Side-chain changes in a nanobody against a DUF86 protein

The target was a DUF86 domain-containing protein from Micrococcales: MTPAEAEAILALNDEIATALELRLDEAAFRSDWRVRFAAERVIERVFQATEAIDADRRESYFGVDGARYLRGLRNRLSHNYLATDYDIIWETISVDLPAVSDRLSDDATAAKTVLADAIAESAGNEDEWRGAHLRPTRNVDN

Starting nanobody, numbered sequentially along the chain: QVQLQESGGGLVQPGGSLRLSCAASGTTVSASLMGWYRQAPGKERELVASISRFGVTRYAESVEGRFTISRDNVKNTLYLQMNSLKPEDTAMYYCRDALSNSWGQGTQVTVSS

Structure prediction before any mutation:
């Protein structure tokens, strides 16, 4: 597991944590466009994170058909004709991503160690690395 | 191209049973969120049952305990076993592949005394 892959795994874990919060209230999902918008953004960011994860790890998390499922779902979202697909968005948030979370947990723990070690090593070499790390990302807990 | 073909509808008396089938091509039923929907005259189309690619099933409250969704991955076919049918179950029943947003043509179920 490289530091870059560890960052992707933790980003994936963070987006799934948002899905676990959103699934607590199906009524809000069905009645509030803001909740549905948040769910759509979670799915988009899950797809983006998986692109930096090795193919074998992706398959272990998402299953044999999981990559095809996520690509198909993301393609549906990108056409922006989505009002009729709340059921698949909800099932992804409430069932699919929680199942991925269970399969991810050991690697998420390992990824924290990989990044902690990389941060400690780079603290001794920080002077010359690329200073433009203005990433518009959420806080990633170490 | 995804094609979905429903069959197994018909006329049945209250308390009877029917099994609907949905033969799929151009998609794999185990790789998508598959579902049965129904629409009665003058009403909106509603979800009856769904099965996720992980095999998690969901049912409308009105059919829970009476209907069972299942799939056969070898035949690439989705099923709806409908038991203890009521007049309120009278509707056109549709198979759906949610991933491609593909629908079948529908099969009519009529429950009358």

All structures and binding outcomes below were predicted by computation, and none was measured.

1. R53I+N101D improved predicted binding over the starting design. In CDR2, R53 had formed a salt bridge with target D96 and a hydrogen bond to the target F62 backbone. Isoleucine gave up both but rested against target Y69 and D96. In CDR3, N101 had touched target R76, whereas D101 sat near the like charge of target D85. Binder S30 gained a hydrogen bond to target D65, but the contacts did not fully explain the improvement. Both changes were carried forward.

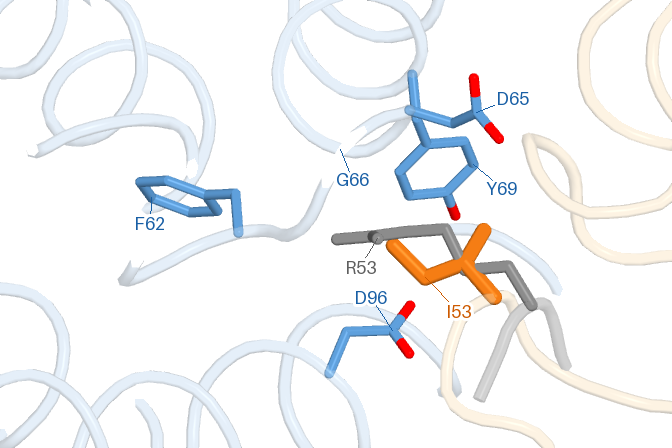
R53I near target F62, Y69 and D96, with the old side chain gray, the new one orange and target residues blue. These views use one predicted model apiece and draw its polar contacts as dashes; some don't hold up in repeat predictions, and the text doesn't count them.

2. T28P+S52R+R96H ranked far lower than the best design so far and was dropped. T28 in CDR1 had only grazed target D65 and R68, S52 in CDR2 had touched target E91, and R96 in CDR3 had paired with target D85. The variant could not be placed reliably. Histidine, being mostly neutral, would probably weaken that salt bridge, and arginine may have crowded position 52.

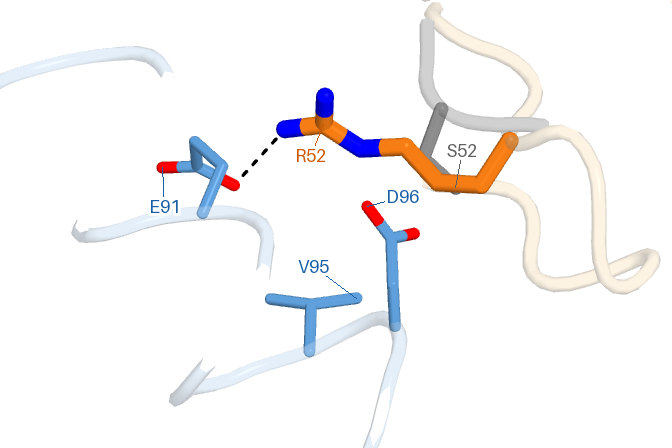
S52R beside target E91, V95 and D96.

3. With S52W+R58S, predicted affinity fell sharply, and neither change was kept. Both CDR2 residues had contacted target E91, with R58 supplying a salt bridge and also a hydrogen bond to target S94. No dependable complex emerged. Adding a large ring while removing the glutamate's charge partner was a plausible cause.

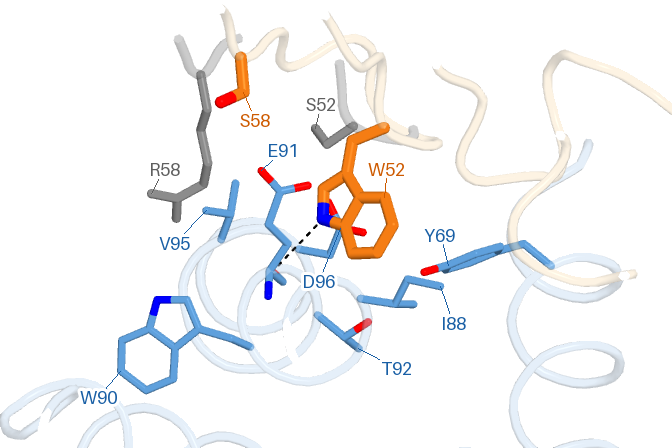
S52W+R58S with target W90, E91, T92 and V95.

4. S30I+A31D+I53R was predicted to bind much more weakly and was discarded. In CDR1, S30 had hydrogen-bonded to target D65 and A31 had lain against it, while I53 had met target Y69 and D96. The new contacts were uncertain. Since the starting design had accommodated R53, suspicion fell more on losing the hydroxyl and putting an acid beside target D65.

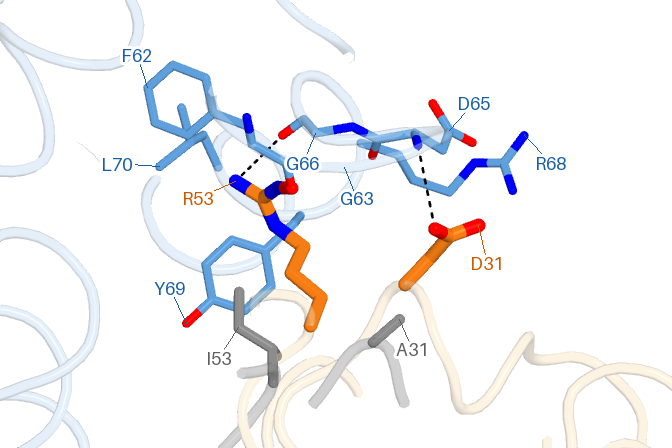
I53R and A31D near target F62, D65, R68 and Y69.

5. S32F+S52D+L99T greatly reduced predicted binding and was not kept. S32 in CDR1 had skimmed target Y69, S52 had touched target E91, and L99 in CDR3 had nestled among target Y69, G72, L73 and I88. There was no trustworthy pose to inspect, but threonine would probably cover that hydrophobic patch poorly, and D52 could repel target E91.

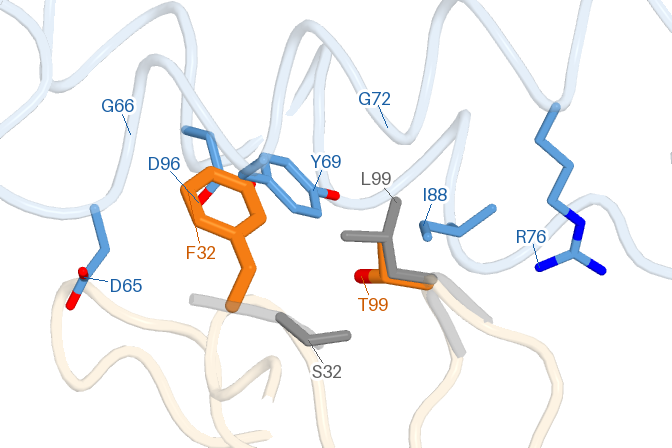
L99T and S32F overlaid on the earlier design's pose, with target Y69, G72 and I88.

6. S32T+F54R+R96P ranked far lower and was set aside. S32 had made little contact, but F54 in CDR2 had lain against target F62, D96, A99, V100 and R103, and binder R96 had bridged to target D85. The variant's placement was unresolved. R54 may have brought charge into a partly hydrophobic site near target R103, while proline could have distorted the base of CDR3.

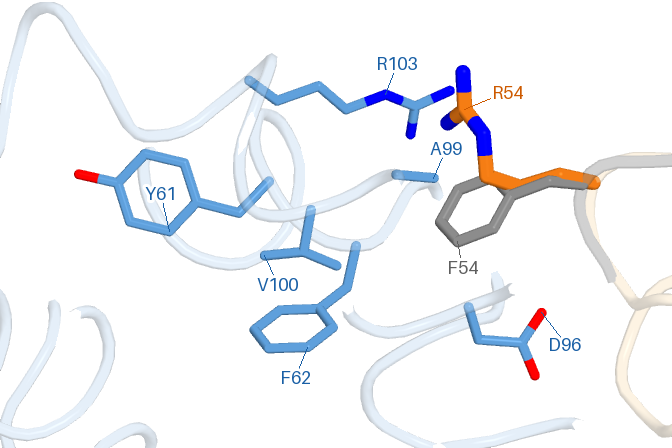
F54R overlaid on the earlier design's pose, among target F62, D96, A99, V100 and R103.

7. Predicted affinity fell steeply with A31Y+L33H+S52H, which was dropped. A31 had touched target D65, L33 in CDR1 had met target I88 and E91, and S52 had also reached that glutamate. No reliable arrangement was found, perhaps because the rings did not fit where small or aliphatic side chains had been.

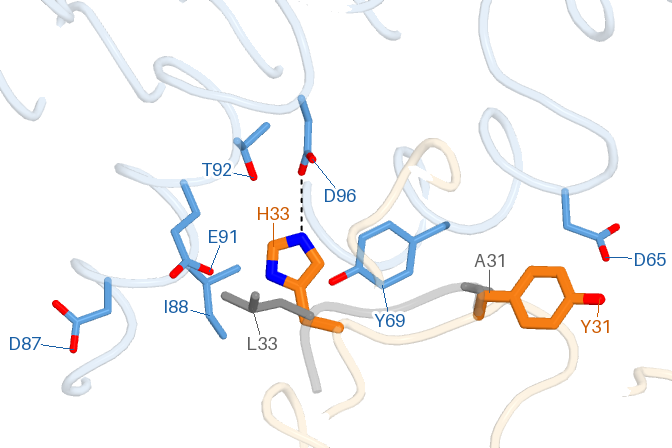
L33H and A31Y with target D65, Y69, I88 and E91.

8. T28W+A31Y+L33R was predicted to bind far more weakly and was also rejected. T28 had been peripheral, whereas A31 had sat against target D65 and L33 against target I88 and E91. New contacts could not be assigned. Arginine might have paired with the glutamate but would suit the isoleucine poorly. A31Y recurred here, suggesting limited room, though it was never tested alone.

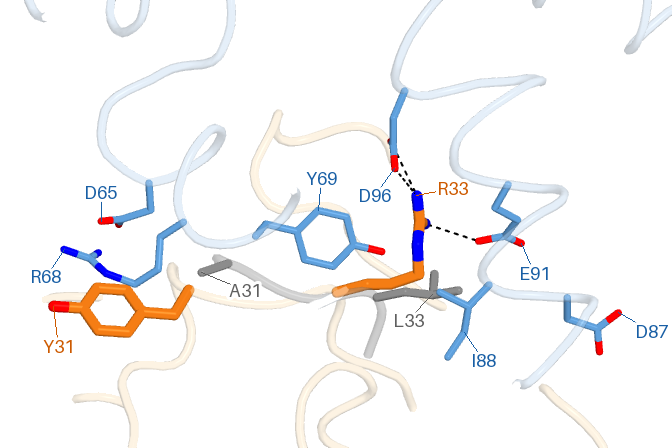
L33R and A31Y near target D65, R68, I88 and E91.

9. S30G+L99F+D101L strongly reduced predicted binding, leaving variant 1 as the best design so far. Glycine removed the hydroxyl that had bonded to target D65, and phenylalanine may have been too bulky for the leucine's place by target G72 and L73. Any relief from removing the D101 charge near target D85 was apparently insufficient, and no convincing pose resulted.

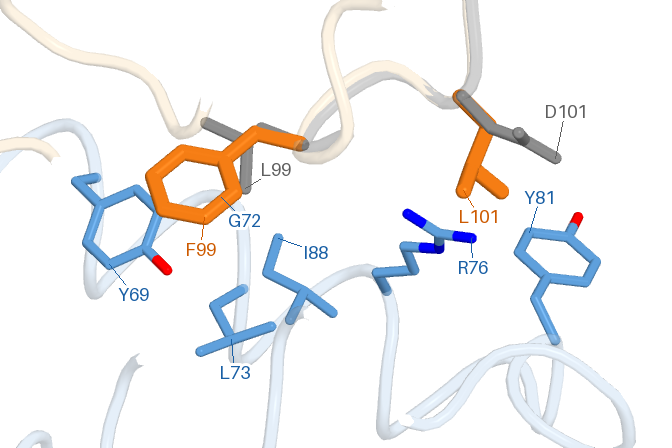
L99F and D101L overlaid on the earlier design's pose, with target Y69, L73, R76 and I88.

10. S32T+F54Y+R58K ranked higher and became the best design so far. Y54 kept the ring's contacts with target F62, D96, A99, V100 and R103 and added a hydrogen bond to the target F62 backbone. K58 preserved the salt bridge to target E91 but lost the bond to target S94, and T32 still only brushed target Y69. Binder A31 gained contact with target R68, while binder A98 left target I88. The new hydrogen bond may have helped, but its effect was not isolated.

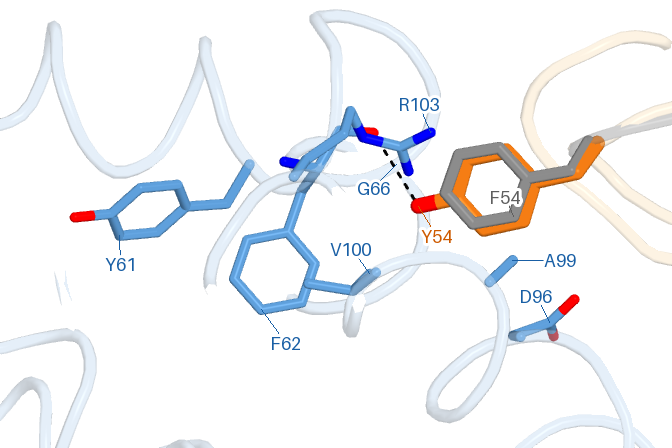
F54Y among target F62, D96, A99, V100 and R103.

11. With A31P+Y54L+L99Y, predicted affinity fell a long way, and the variant was dropped. The nanobody shifted on the target. P31 lost target D65 and R68, L54 stayed on target F62 and D96 but lost the hydrogen bond and target A99, V100 and R103, and Y99 met target R76 and I88 without reaching Y69, G72 or L73. Binder S52 gained a hydrogen bond to target D96, but binder S30, L33 and I53 all lost contacts. The altered shapes probably no longer suited the earlier fit.

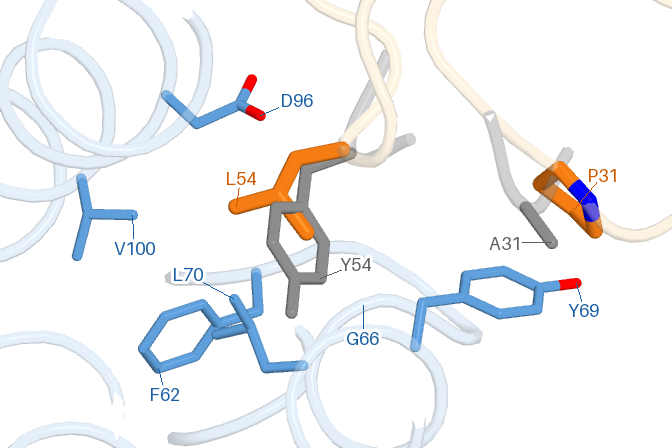
Y54L and A31P, with the old binder overlaid on the new pose, near target F62, G66, Y69 and D96.

12. T32S+I53L+D101L ranked far lower and was discarded. T32 had grazed target Y69, I53 had rested on target Y69 and D96, and D101 had been near target D85. The variant had no credible pose, and the old contacts did not explain so large a loss, especially as S32 had been tolerated earlier.

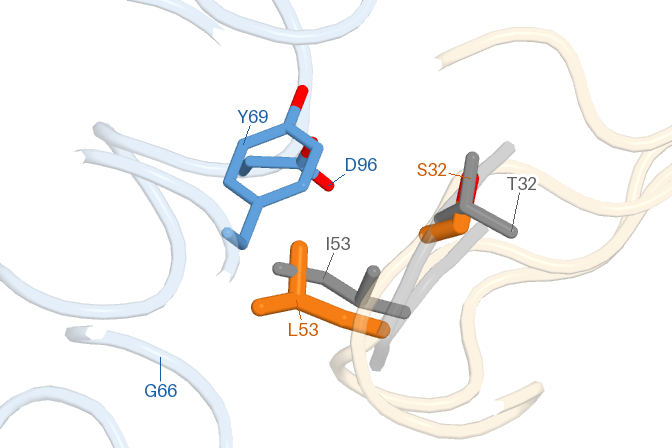
I53L and T32S beside target G66, Y69 and D96.

13. I53R+Y54H+L99M was predicted to bind much more weakly and was not retained. It altered the I53 contact with target Y69, the Y54 ring against target F62 and V100, and L99, which lay on the target L73 patch and made a backbone hydrogen bond to target R76. The resulting geometry was unclear. A smaller, more polar ring and two more flexible side chains may together have loosened the packing.

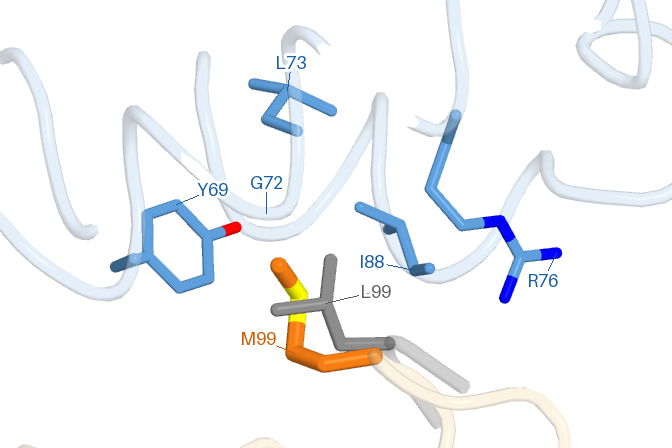
L99M among target Y69, G72, L73, R76 and I88.

14. Predicted binding was greatly reduced by S30A+A31Q+D101E, so these changes were dropped. Alanine could not keep the S30 side-chain bond to target D65, and glutamine needed more room than A31 had used against target D65 and R68. E101 retained the negative charge that had sat near target D85. With no reliable complex, disruption of CDR1 remained only a possible explanation.

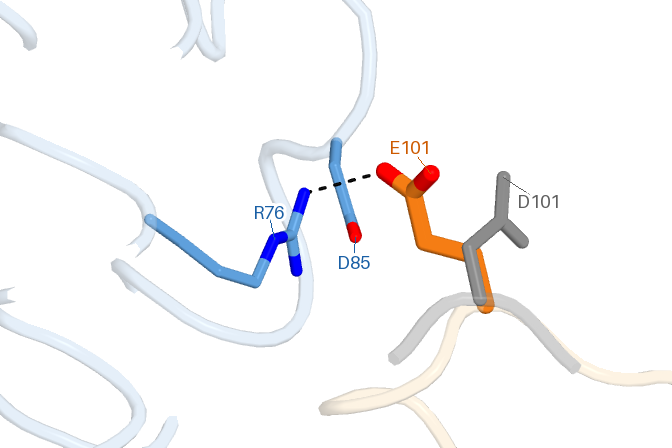
D101E with target R76 and D85.

15. T32S+L99R ranked far lower, and variant 10 remained the best design so far. T32 had scarcely reached target Y69, whereas L99 had covered target Y69, G72, L73 and I88. No clear binding mode emerged. Because serine had been tolerated at 32, L99R was the likelier cause, putting a positive charge on a hydrophobic patch beside target R76.

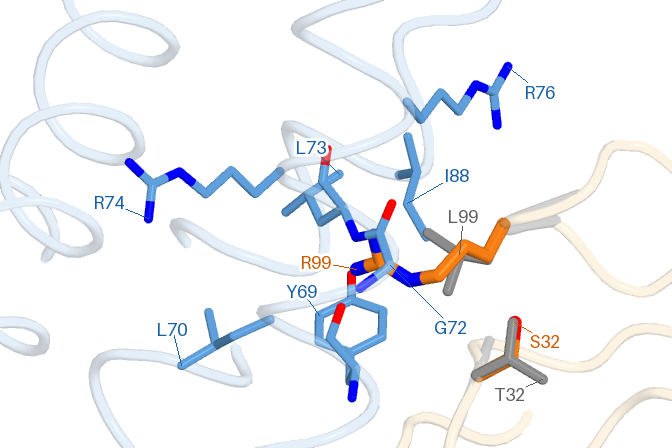
L99R and T32S overlaid on the earlier design's pose, near target Y69, L73, R76 and I88.

16. With L33I+I53H+Y54F, predicted affinity rose, and all three changes were kept. I33 held on to target E91 but lost target I88. H53 lay against target D65 and Y69 and hydrogen-bonded to the target F62 backbone, while F54 gave up its bond to that backbone and kept its packing. Binder A31 left target D65, L99 lost its backbone bond to target R76, and D101 was no longer near target D85. Histidine may have taken over the tyrosine's polar role, though no single change could be credited.

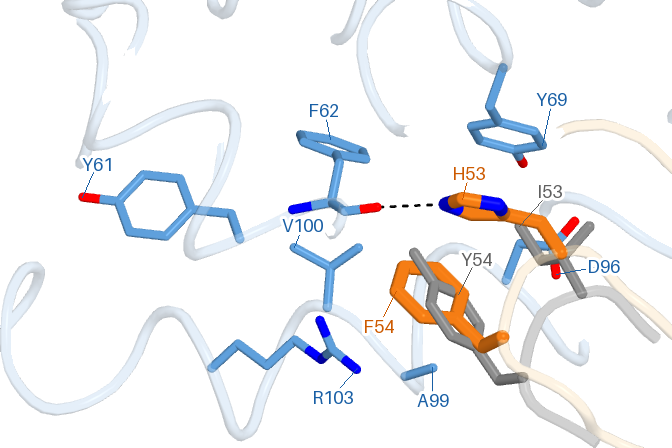
Y54F and I53H with target F62, Y69, D96, V100 and R103.

The best design overall was variant 16, which carried S32T+L33I+R53H+R58K+N101D relative to the start: QVQLQESGGGLVQPGGSLRLSCAASGTTVSATIMGWYRQAPGKERELVASISHFGVTKYAESVEGRFTISRDNVKNTLYLQMNSLKPEDTAMYYCRDALSDSWGQGTQVTVSS

It ranked far higher than the starting nanobody, and its interface was predicted with moderate confidence.

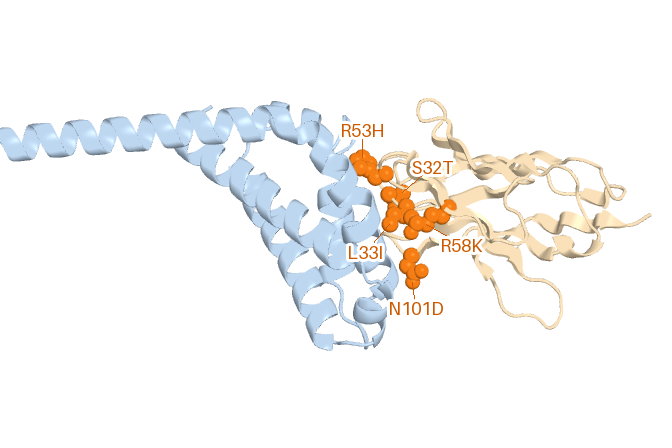
The whole final complex, with the target pale blue, the binder pale orange and side chains that differ from the start as orange spheres.

The predictions favored two hydrophobic anchors on the binder: phenylalanine or tyrosine at 54, against target F62, A99 and V100, and leucine at 99, against target G72, L73 and I88. Around them, the best design had histidine at 53 bonded to the target F62 backbone, valine at 56 on target V95, and serine at 30 bonded to target D65. Every improved variant also kept lysine or arginine at 58 for target E91, leucine or isoleucine at 33, and small residues at 31 and 52.

The predictions disfavored bulk or charge at binder positions 31 and 52, polar residues at 33, arginine, leucine or histidine at 54, and every tested replacement of S30, R96 or L99. Because the changes always came in groups, these were patterns across variants, and some individual changes may have been harmless.